# A nanobody against a possible carbonyl reductase from Bacilli

The most distinctive residue of the site was a phenylalanine, set between two aspartates in a loop linking two helices. It belonged to a possible carbonyl reductase (NADPH) from Bacilli, of which the target sequence may be just one domain.

Target: MGIFKPMNYFDIDEATWQKFIDVNVYSGNALAKFYLSKMLDKDFGRIIFIASEEAIMPSGEMPQYSLTKTMNLSIAKSLSKLTAGTHVTVNTIMPGSTLTEGVEAMINNMYKDFDLPKKEWESDFMKNHRPLSQIQRLIRPEEIGRFVTFVASPYASSFSGEALRLDGGLVPTIF

Starting nanobody: EVQLVESGGGVVQPGGSLRLSCVASRITISSSPMAWYRQTPGNQRDWLATITSSGKTYYADSVKGRFTVSRDNAKNTVYLQMNSLRPEDTALYYCRDGFFDYWGQGTLVTVSS

Predicted starting complex, target first:
């Protein structure tokens, strides 16, 4: 679901900014554009963008990534206006830190040389880098998948134009 | 440009002490685990000590009890206090930011017999 990498702001060159936008924003928007017209014709559909808590609470650790996730929120909201009066909905899901290949690679690189047992790496990362997380663990991809399945179902008919937070309490504000 | 700059190396007699400093510029290290490594010619870099962002410290067995890692986030600096130095501690000493994966250029420590 896009690319992820912590990067210092002053090391992010123009090519990297463009790559993150192309992969995290343009690719998803192209798919949404293709399928939205078909969904409107059938008067049913679910378009779901996968953003991140970084979209509304940038950590400063990955400004190029955070930007692309805020862009996903903006696109999703705009597209939801095109579905007015139909059974098509457009939403964004904002997961917190999730055990993906990218996050696993980041954690491995942070801890690979330490005399800290591998089983403690996740909890140490959450404590030091995500201290506001209430669940104090990485979200598992299946937890995201279960919520996506519900949002994609006919039963999620009252959600459209929403930025749906699924972050284990990481973002400290109500909204 | 992000830089980690080590200093404090030099020549010291066996049993002596040195304090190494690693100053970061254009990067805030307060959220990063910071580590010290050393390298002798022809060998891989050996991990020595880590201090997490919360201040927990970890040490390789070879330096445990002799070396102490600490940090001063207000000065954007990490330290390695090296006591009871031995000739086998002679090496180029490096600082590393574990989160962003930056390395310094190193500072040379020579323990002469």
């Amino acid at each position: 679901m896009g690319i992820f990498k912590p990067m210092n702001y002053f090391d992010i060159d123009e090519a990297t900014w463009q790559k993150f936008i192309d992969v995290n924003v343009y690719s998803g928007n192209a798919l949404a554009k293709f399928y939205l017209s078909k969904m409107l014709d059938k008067d049913f559909g679910r378009i779901i963008f996968i953003a991140s808590e970084e979209a509304i609470m940038p950590s400063g650790e990955m400004p190029q990534y955070s930007l692309t996730k805020t862009m996903n929120l903006s696109i999703a909201k705009s597209l939801s206006k095109l579905t007015a009066g139909t059974h098509v909905t457009v939403n964004t899901i904002m997961p917190g830190s999730t055990l993906t290949e990218g996050v696993e690679a980041m954690i491995n690189n942070m801890y690979k040389d330490f005399d800290l047992p591998k089983k403690e790496w996740e909890s140490d990362f959450m404590k030091n880098h995500r201290p506001l997380s209430q669940i104090q663990r990485l979200i598992r991809p299946e937890e995201i998948g279960r919520f996506v399945t519900f949002v994609a179902s006919p039963y999620a008919s009252s959600f459209s134009g929403e930025a749906l937070r699924l972050d284990g309490g990481l973002v400290p504000t109500i909204f | 440009e992000v830089q980690l700059v080590e200093s404090g190396g030099g020549v010291v007699q066996p049993g002596g002490s040195l304090r190494l400093s690693c100053v970061a510029s254009r990067i805030t290290i307060s959220s990063s685990p910071m580590a010290w490594y050393r390298q002798t010619p022809g060998n891989q870099r050996d991990w020595l000590a880590t201090i997490t962002s919360s201040g927990k410290t970890y040490y390789a067995d070879s330096v445990k009890g002799r070396f102490t890692v600490s940090r001063d986030n207000a000065k954007n600096t990490v330290y390695l206090q090296m006591n009871s130095l031995r000739p086998e501690d002679t090496a180029l000493y490096y600082c590393r930011d574990g989160f962003f994966d930056y390395w310094g250029q190193g500072t040379l420590v020579t323990v002469s017999s």

All structures and binding effects here were computed, and none was measured. Residues are numbered sequentially along each chain, without an antibody numbering scheme. A script chose the replacements, always in the nanobody, and each mutant was compared with the template, the best design up to that point. The starting design had no reliable placement on the target.

## The CDR loops and the target surface

Arg26 to Pro in CDR1, together with Phe100 to Val in CDR3, weakened predicted binding. Neither this mutant nor the starting design docked convincingly, so there were no contacts to explain the difference.

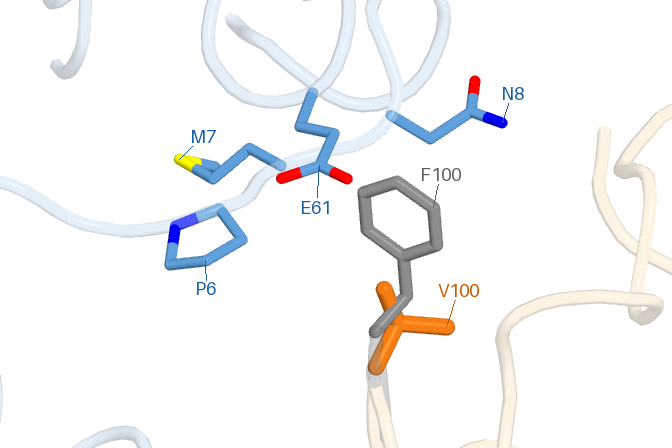
Phe100 to Val near target Pro6, Met7, Asn8 and Glu61, with the old side chain gray, the new one orange and the target's residues blue. Dashes in these pictures mark polar contacts in a single prediction; the text follows the consensus of the predictions, so the two can differ.

With Thr50 to Ala in CDR2 and Phe99 to Leu in CDR3, the predicted hold on the target was firmer, and this mutant became the template. A defined complex emerged, with Ala50 against target Phe114 and Leu99 against target Pro6 and Glu61. Both side chains were smaller than before and may have let the surfaces meet, though their contributions could not be separated here.

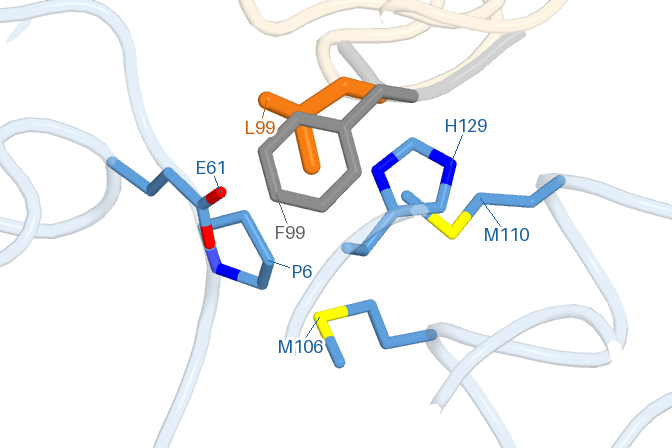
Phe99 to Leu, with target Pro6, Glu61, Met106, Met110 and His129.

The model suggested that Ser54 to Gly in CDR2, combined with Phe100 to His, loosened binding. In the template, Ser54 hydrogen-bonded to target Asn128, and Phe100 lay across target Pro6, Met7, Asn8 and Glu61. The mutant could not be placed reliably. A more polar ring may have suited that patch less well, but either replacement could have been responsible.

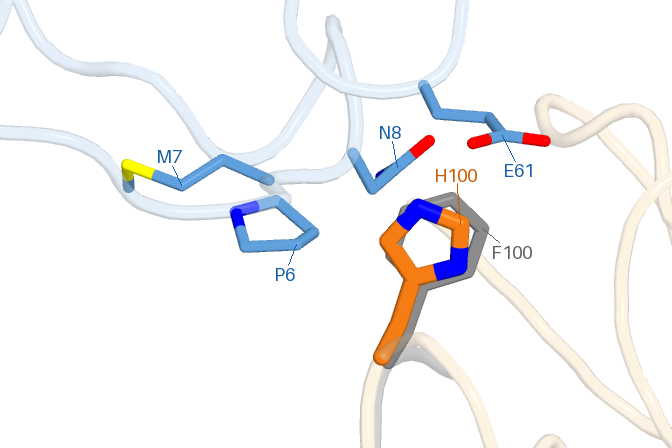
Phe100 to His beside target Pro6, Met7, Asn8 and Glu61.

## CDR2 and the Phe114 loop

Following Tyr58 to Leu in CDR2, the complex showed severely impaired predicted binding. The tyrosine had rested on target Phe114 and Leu116 while hydrogen-bonding to target Asp124. Leucine offered neither a flat ring nor a hydroxyl, and no dependable arrangement remained.

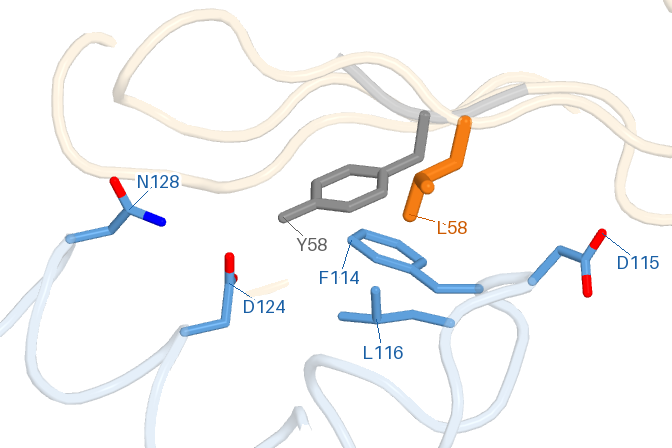
Tyr58 to Leu, with target Phe114, Asp115, Leu116, Asp124 and Asn128.

The Tyr58 to Val mutant was predicted to associate less readily than the template. It too lacked a settled position, so the contacts could not say why its penalty was milder than leucine's. Hydrophobicity alone seemed insufficient here.

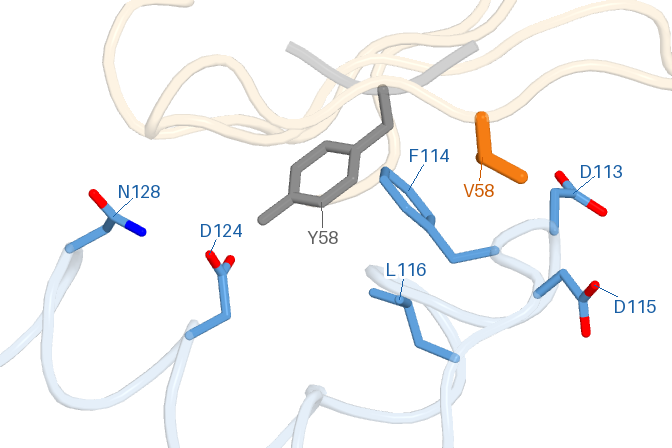
Tyr58 to Val, with target Asp113 through Leu116, Asp124 and Asn128.

With Ala50 to Met in place, the target was engaged worse in the model. Alanine's methyl group had sat against target Phe114, whereas the methionine mutant gave no credible complex. There was probably too little room for the longer chain.

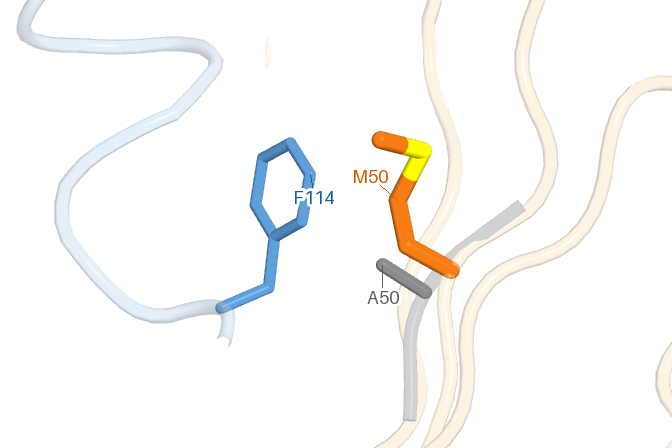
Ala50 to Met next to target Phe114.

## The acidic residues and the helix at Asn128

Ser31 to Thr in CDR1, Lys56 to Ser in CDR2 and Gly98 to Lys in CDR3 together improved predicted binding, and all three were carried forward. Gly98 had offered only a backbone hydrogen bond to target Asn109. Lys98 kept it, bonded to that residue's backbone too, lay along target Met110 and formed a salt bridge with target Asp113. The nanobody's Arg96 also turned from Asn109 to Asp113.

Position 56 gave up a salt bridge with target Asp124 and only grazed target Asn128, to which the nanobody's Thr52 gained a hydrogen bond. Position 31 stayed marginal, brushing target His129 but no longer Glu61. Lysine's nonpolar stem and charged tip made position 98 a plausible source of the gain, though it was not tested alone.

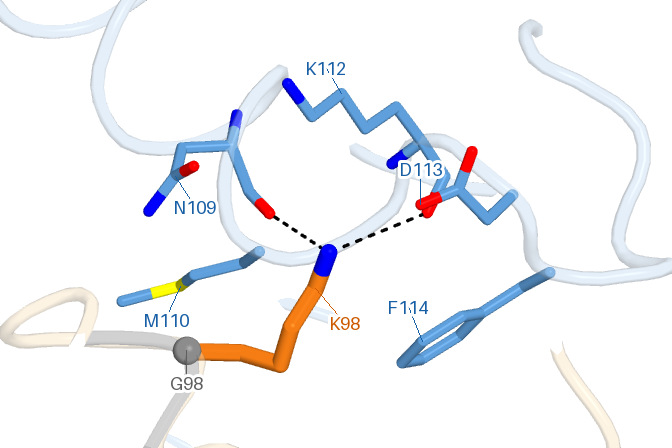
Gly98 to Lys, with target Asn109, Met110, Lys112, Asp113 and Phe114.

Ser54 to Gly, on its own, gave a firmer predicted hold and entered the template. Serine had touched and hydrogen-bonded to target Asn128; glycine bonded to it through the main chain, perhaps because the loop could now turn more closely against the helix. Framework Lys64 also gained a salt bridge with target Asp115. This cast suspicion on His100 in the earlier pairing, although the template had since changed.

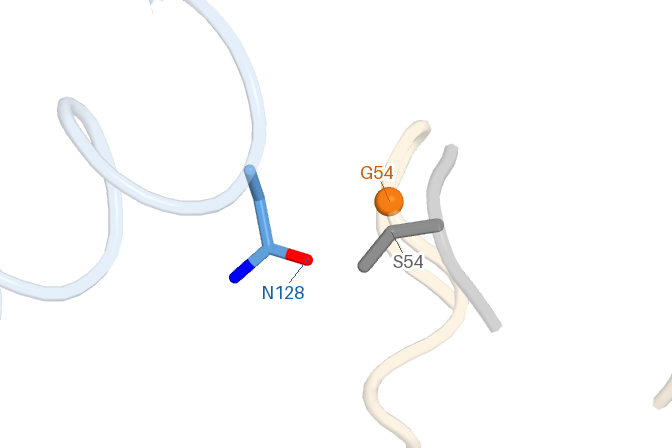
Ser54 to Gly beside target Asn128.

Returning Ala50 to Thr loosened binding in the model. Threonine still met target Phe114, but the bridge from nanobody Lys64 to target Asp115 disappeared. As with methionine, extra bulk may have disturbed the seating of the target loop.

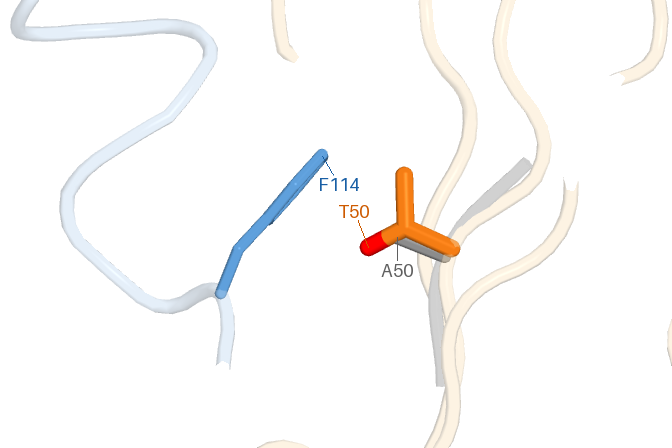
Ala50 to Thr next to target Phe114.

Following Gly54 to Ser, Ser56 to Arg and Lys98 to Gly, predicted binding was greatly impaired. In the template, Gly54 and by now Ser56 both hydrogen-bonded to target Asn128, while Lys98 engaged target Asn109, Met110 and Asp113. With both regions altered, the nanobody could no longer be positioned with confidence, and the blame could not be divided.

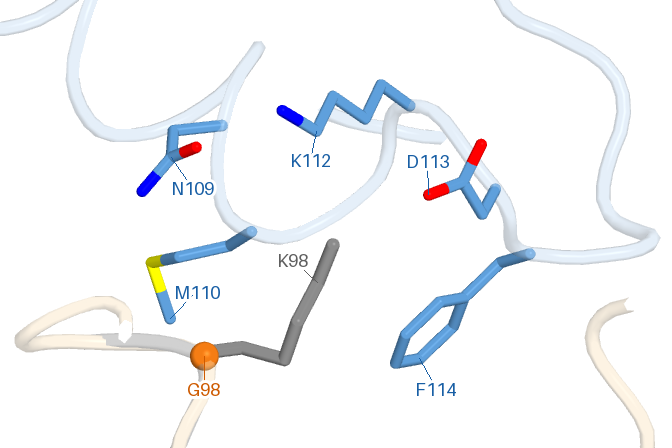
Lys98 to Gly, with target Asn109, Met110, Lys112, Asp113 and Phe114.

## Around Met110, Phe114 and His129

The Pro33 to Gln mutant, altered in CDR1, was expected to associate less readily. Proline had touched target Met110, Phe114 and His129, and glutamine kept only the first two. Nanobody Thr31 lost a backbone hydrogen bond to His129, and framework Tyr37 and Trp47 lost their packing against target Asp113 and Asp115, respectively. A flexible amide seemed a poor match for this largely nonpolar patch.

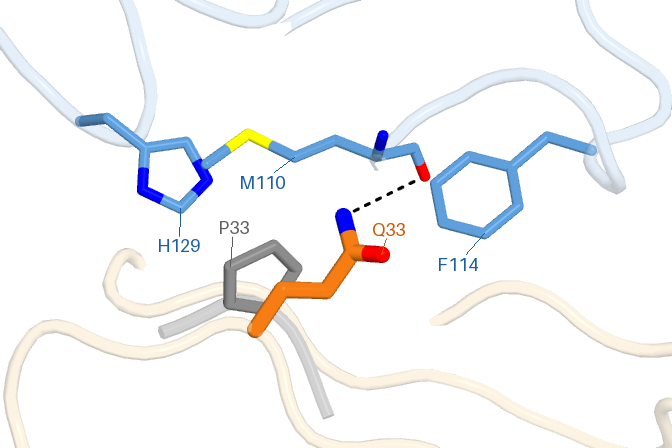
Pro33 to Gln, with target Met110, Phe114 and His129.

With Tyr58 to Arg, the modelled target was engaged far worse. Arginine might have paired with target Asp124, but it merely skimmed target Phe114, Asp115 and Leu116. The nanobody's Thr52 and Lys64 also lost their links to target Asn128 and Asp115. Like leucine and valine, it apparently could not supply tyrosine's combination of ring and hydroxyl.

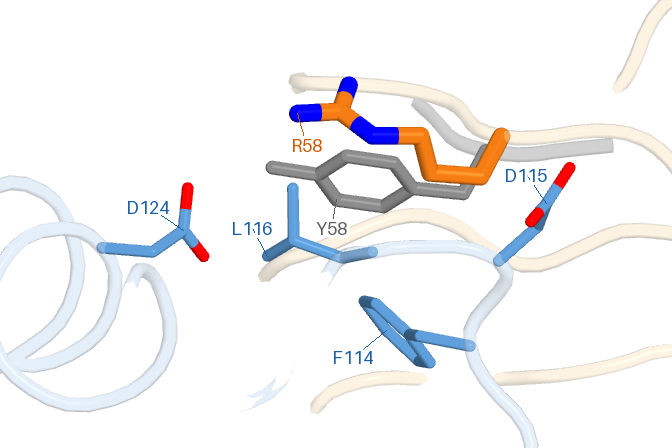
Tyr58 to Arg, with target Phe114, Asp115, Leu116 and Asp124.

Arg26 to Phe, Thr31 to Tyr and Ala50 to Tyr together weakened predicted binding sharply. Position 26 exchanged packing on target Phe10 for a backbone hydrogen bond to target Asn8, and position 31 traded its bond to target His129 for contact with target Gly60. Tyr50 still touched target Phe114 and bonded to the backbone of target Met110. However, nanobody Lys64, Phe100 and Tyr102 lost contact with target Asp115, Glu61 and Asn8, respectively. The added rings may have shifted the whole nanobody, though no single one could be blamed.

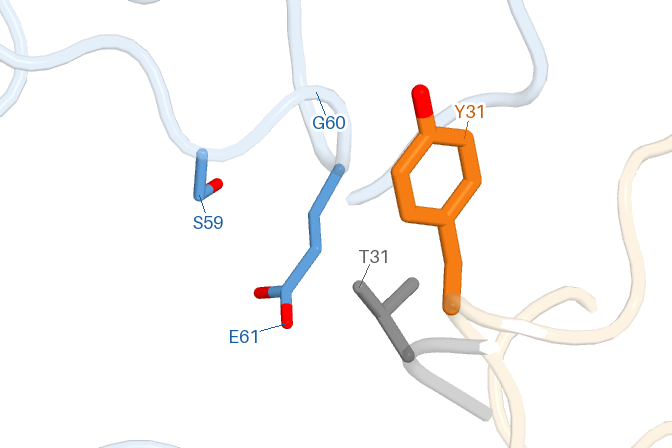
Thr31 to Tyr near target Ser59, Gly60 and Glu61.

Pro33 to Tyr made the predicted hold far firmer and joined the template. Tyrosine preserved proline's contacts with target Met110, Phe114 and His129, and also reached target Tyr111, adding both packing and a hydrogen bond. The ring appeared to fill space that proline had left empty, outweighing the loss of nanobody Thr31's backbone bond to His129.

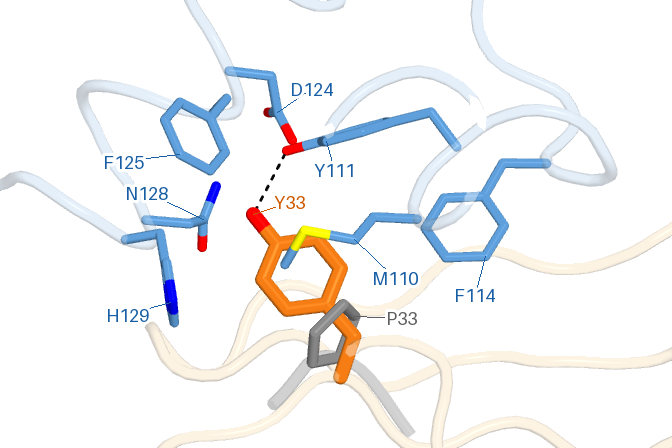
Pro33 to Tyr among target Met110, Tyr111, Phe114, Asp124, Phe125, Asn128 and His129.

## Asp113 and the two helices

The model suggested that Ala50 to Thr, Ser56 to Arg and Lys98 to Gly together loosened binding greatly. Thr50 stayed on target Phe114. Arg56 traded a hydrogen bond to target Asn128 for a salt bridge with target Asp124, but approached the like charge of target Lys127. Gly98 retained only the backbone bond to target Asn109, which nanobody Arg96 now also bonded. Nanobody Gly54 lost its link to Asn128, and Leu99 left target Met106. The new salt bridge evidently did not repay these combined losses.

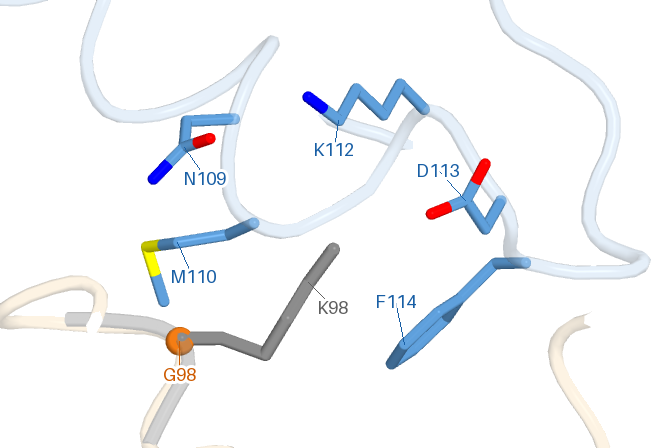
Lys98 to Gly beside target Asn109, Met110, Lys112, Asp113 and Phe114.

Following Ser53 to Thr in CDR2, with Arg96 to Val and Lys98 to His in CDR3, predicted binding was impaired. Thr53 kept a hydrogen bond to target His129 and packed against it, but lost the bond to the backbone of target Asn128. Val96 made no lasting contact. His98 kept the backbone bond to target Asn109, bonded to the backbone of Met110 and touched target Met110, Lys112 and Phe114.

Neither position 96 nor 98 now paired with target Asp113. That loss may have outweighed both the removal of Arg96's repulsion with target Lys112 and the new links from nanobody Asp101 to Asn109 and Lys112, though the replacements were not separated.

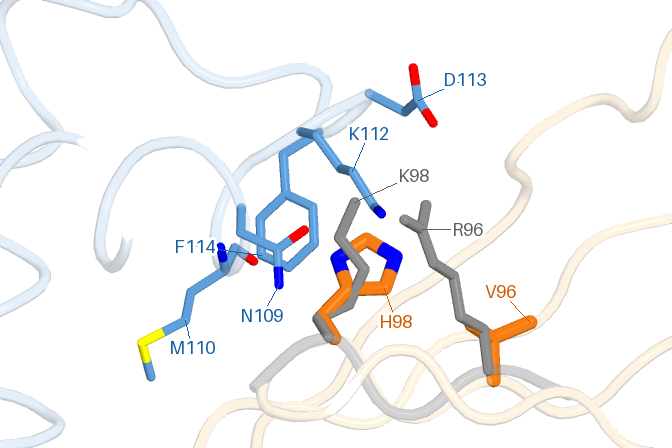
Lys98 to His and Arg96 to Val, with target Asn109, Met110, Lys112, Asp113 and Phe114.

The Tyr33 to Ile mutant was predicted to associate less readily. Isoleucine kept target Met110 and Phe114 but reached neither Tyr111 nor His129. Nanobody Ser53 exchanged its hydrogen bonds to target Asn128 and His129 for simple contact with His129, Leu99 left Met110, and Lys98 picked up Phe114. Like glutamine and proline, isoleucine seemed unable to span the whole patch.

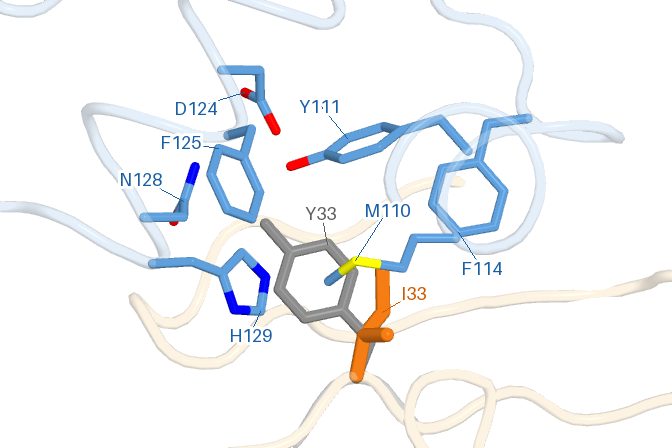
Tyr33 to Ile among target Met110, Tyr111, Phe114, Asp124, Phe125, Asn128 and His129.

With Gly54 to His in place, predicted engagement was far worse. Histidine leaned on target Asn128, but the hydrogen bond between the two backbones was gone. Taken with the serine result, this suggested that a side chain here hindered the close approach of the main chain.

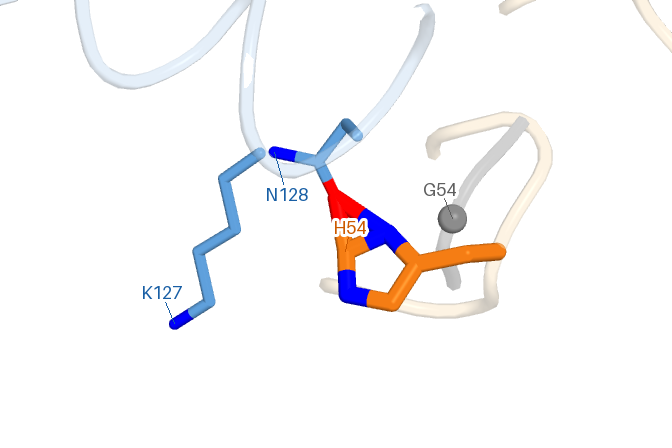
Gly54 to His beside target Lys127 and Asn128.

## The assembled interface

The best design was the template that emerged from Pro33 to Tyr. It also carried Ser31 to Thr, Thr50 to Ala, Ser54 to Gly, Lys56 to Ser, Gly98 to Lys and Phe99 to Leu. Its interface was modelled with confidence, and its predicted binding was far better than at the start.

Final nanobody: EVQLVESGGGVVQPGGSLRLSCVASRITISTSYMAWYRQTPGNQRDWLAAITSGGSTYYADSVKGRFTVSRDNAKNTVYLQMNSLRPEDTALYYCRDKLFDYWGQGTLVTVSS

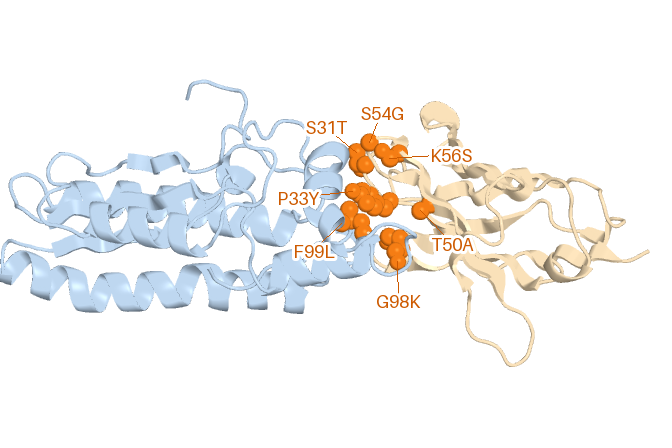
The whole final complex, with the target pale blue, the nanobody pale orange and the side chains that differ from the start as orange spheres.

The predictions favored surrounding target Phe114 with aromatic rings and one very small side chain. Nanobody Tyr33 and Tyr58 combined packing with hydrogen bonds to target Tyr111 and Asp124, while framework Trp47 and the methyl of Ala50 completed the enclosure. At target Asn128, they favored glycine at nanobody position 54, among the small polar Thr52, Ser53 and Ser56.

Less directly, since these positions changed only in combination, they favored positive charges at nanobody positions 96 and 98 facing target Asp113, and hydrophobic Leu99 and Phe100 over the patch around target Pro6 and Glu61. They argued against anything larger than alanine at 50, a side chain at 54, replacing either tyrosine, or giving up the Asp113 pairing for charge contacts elsewhere.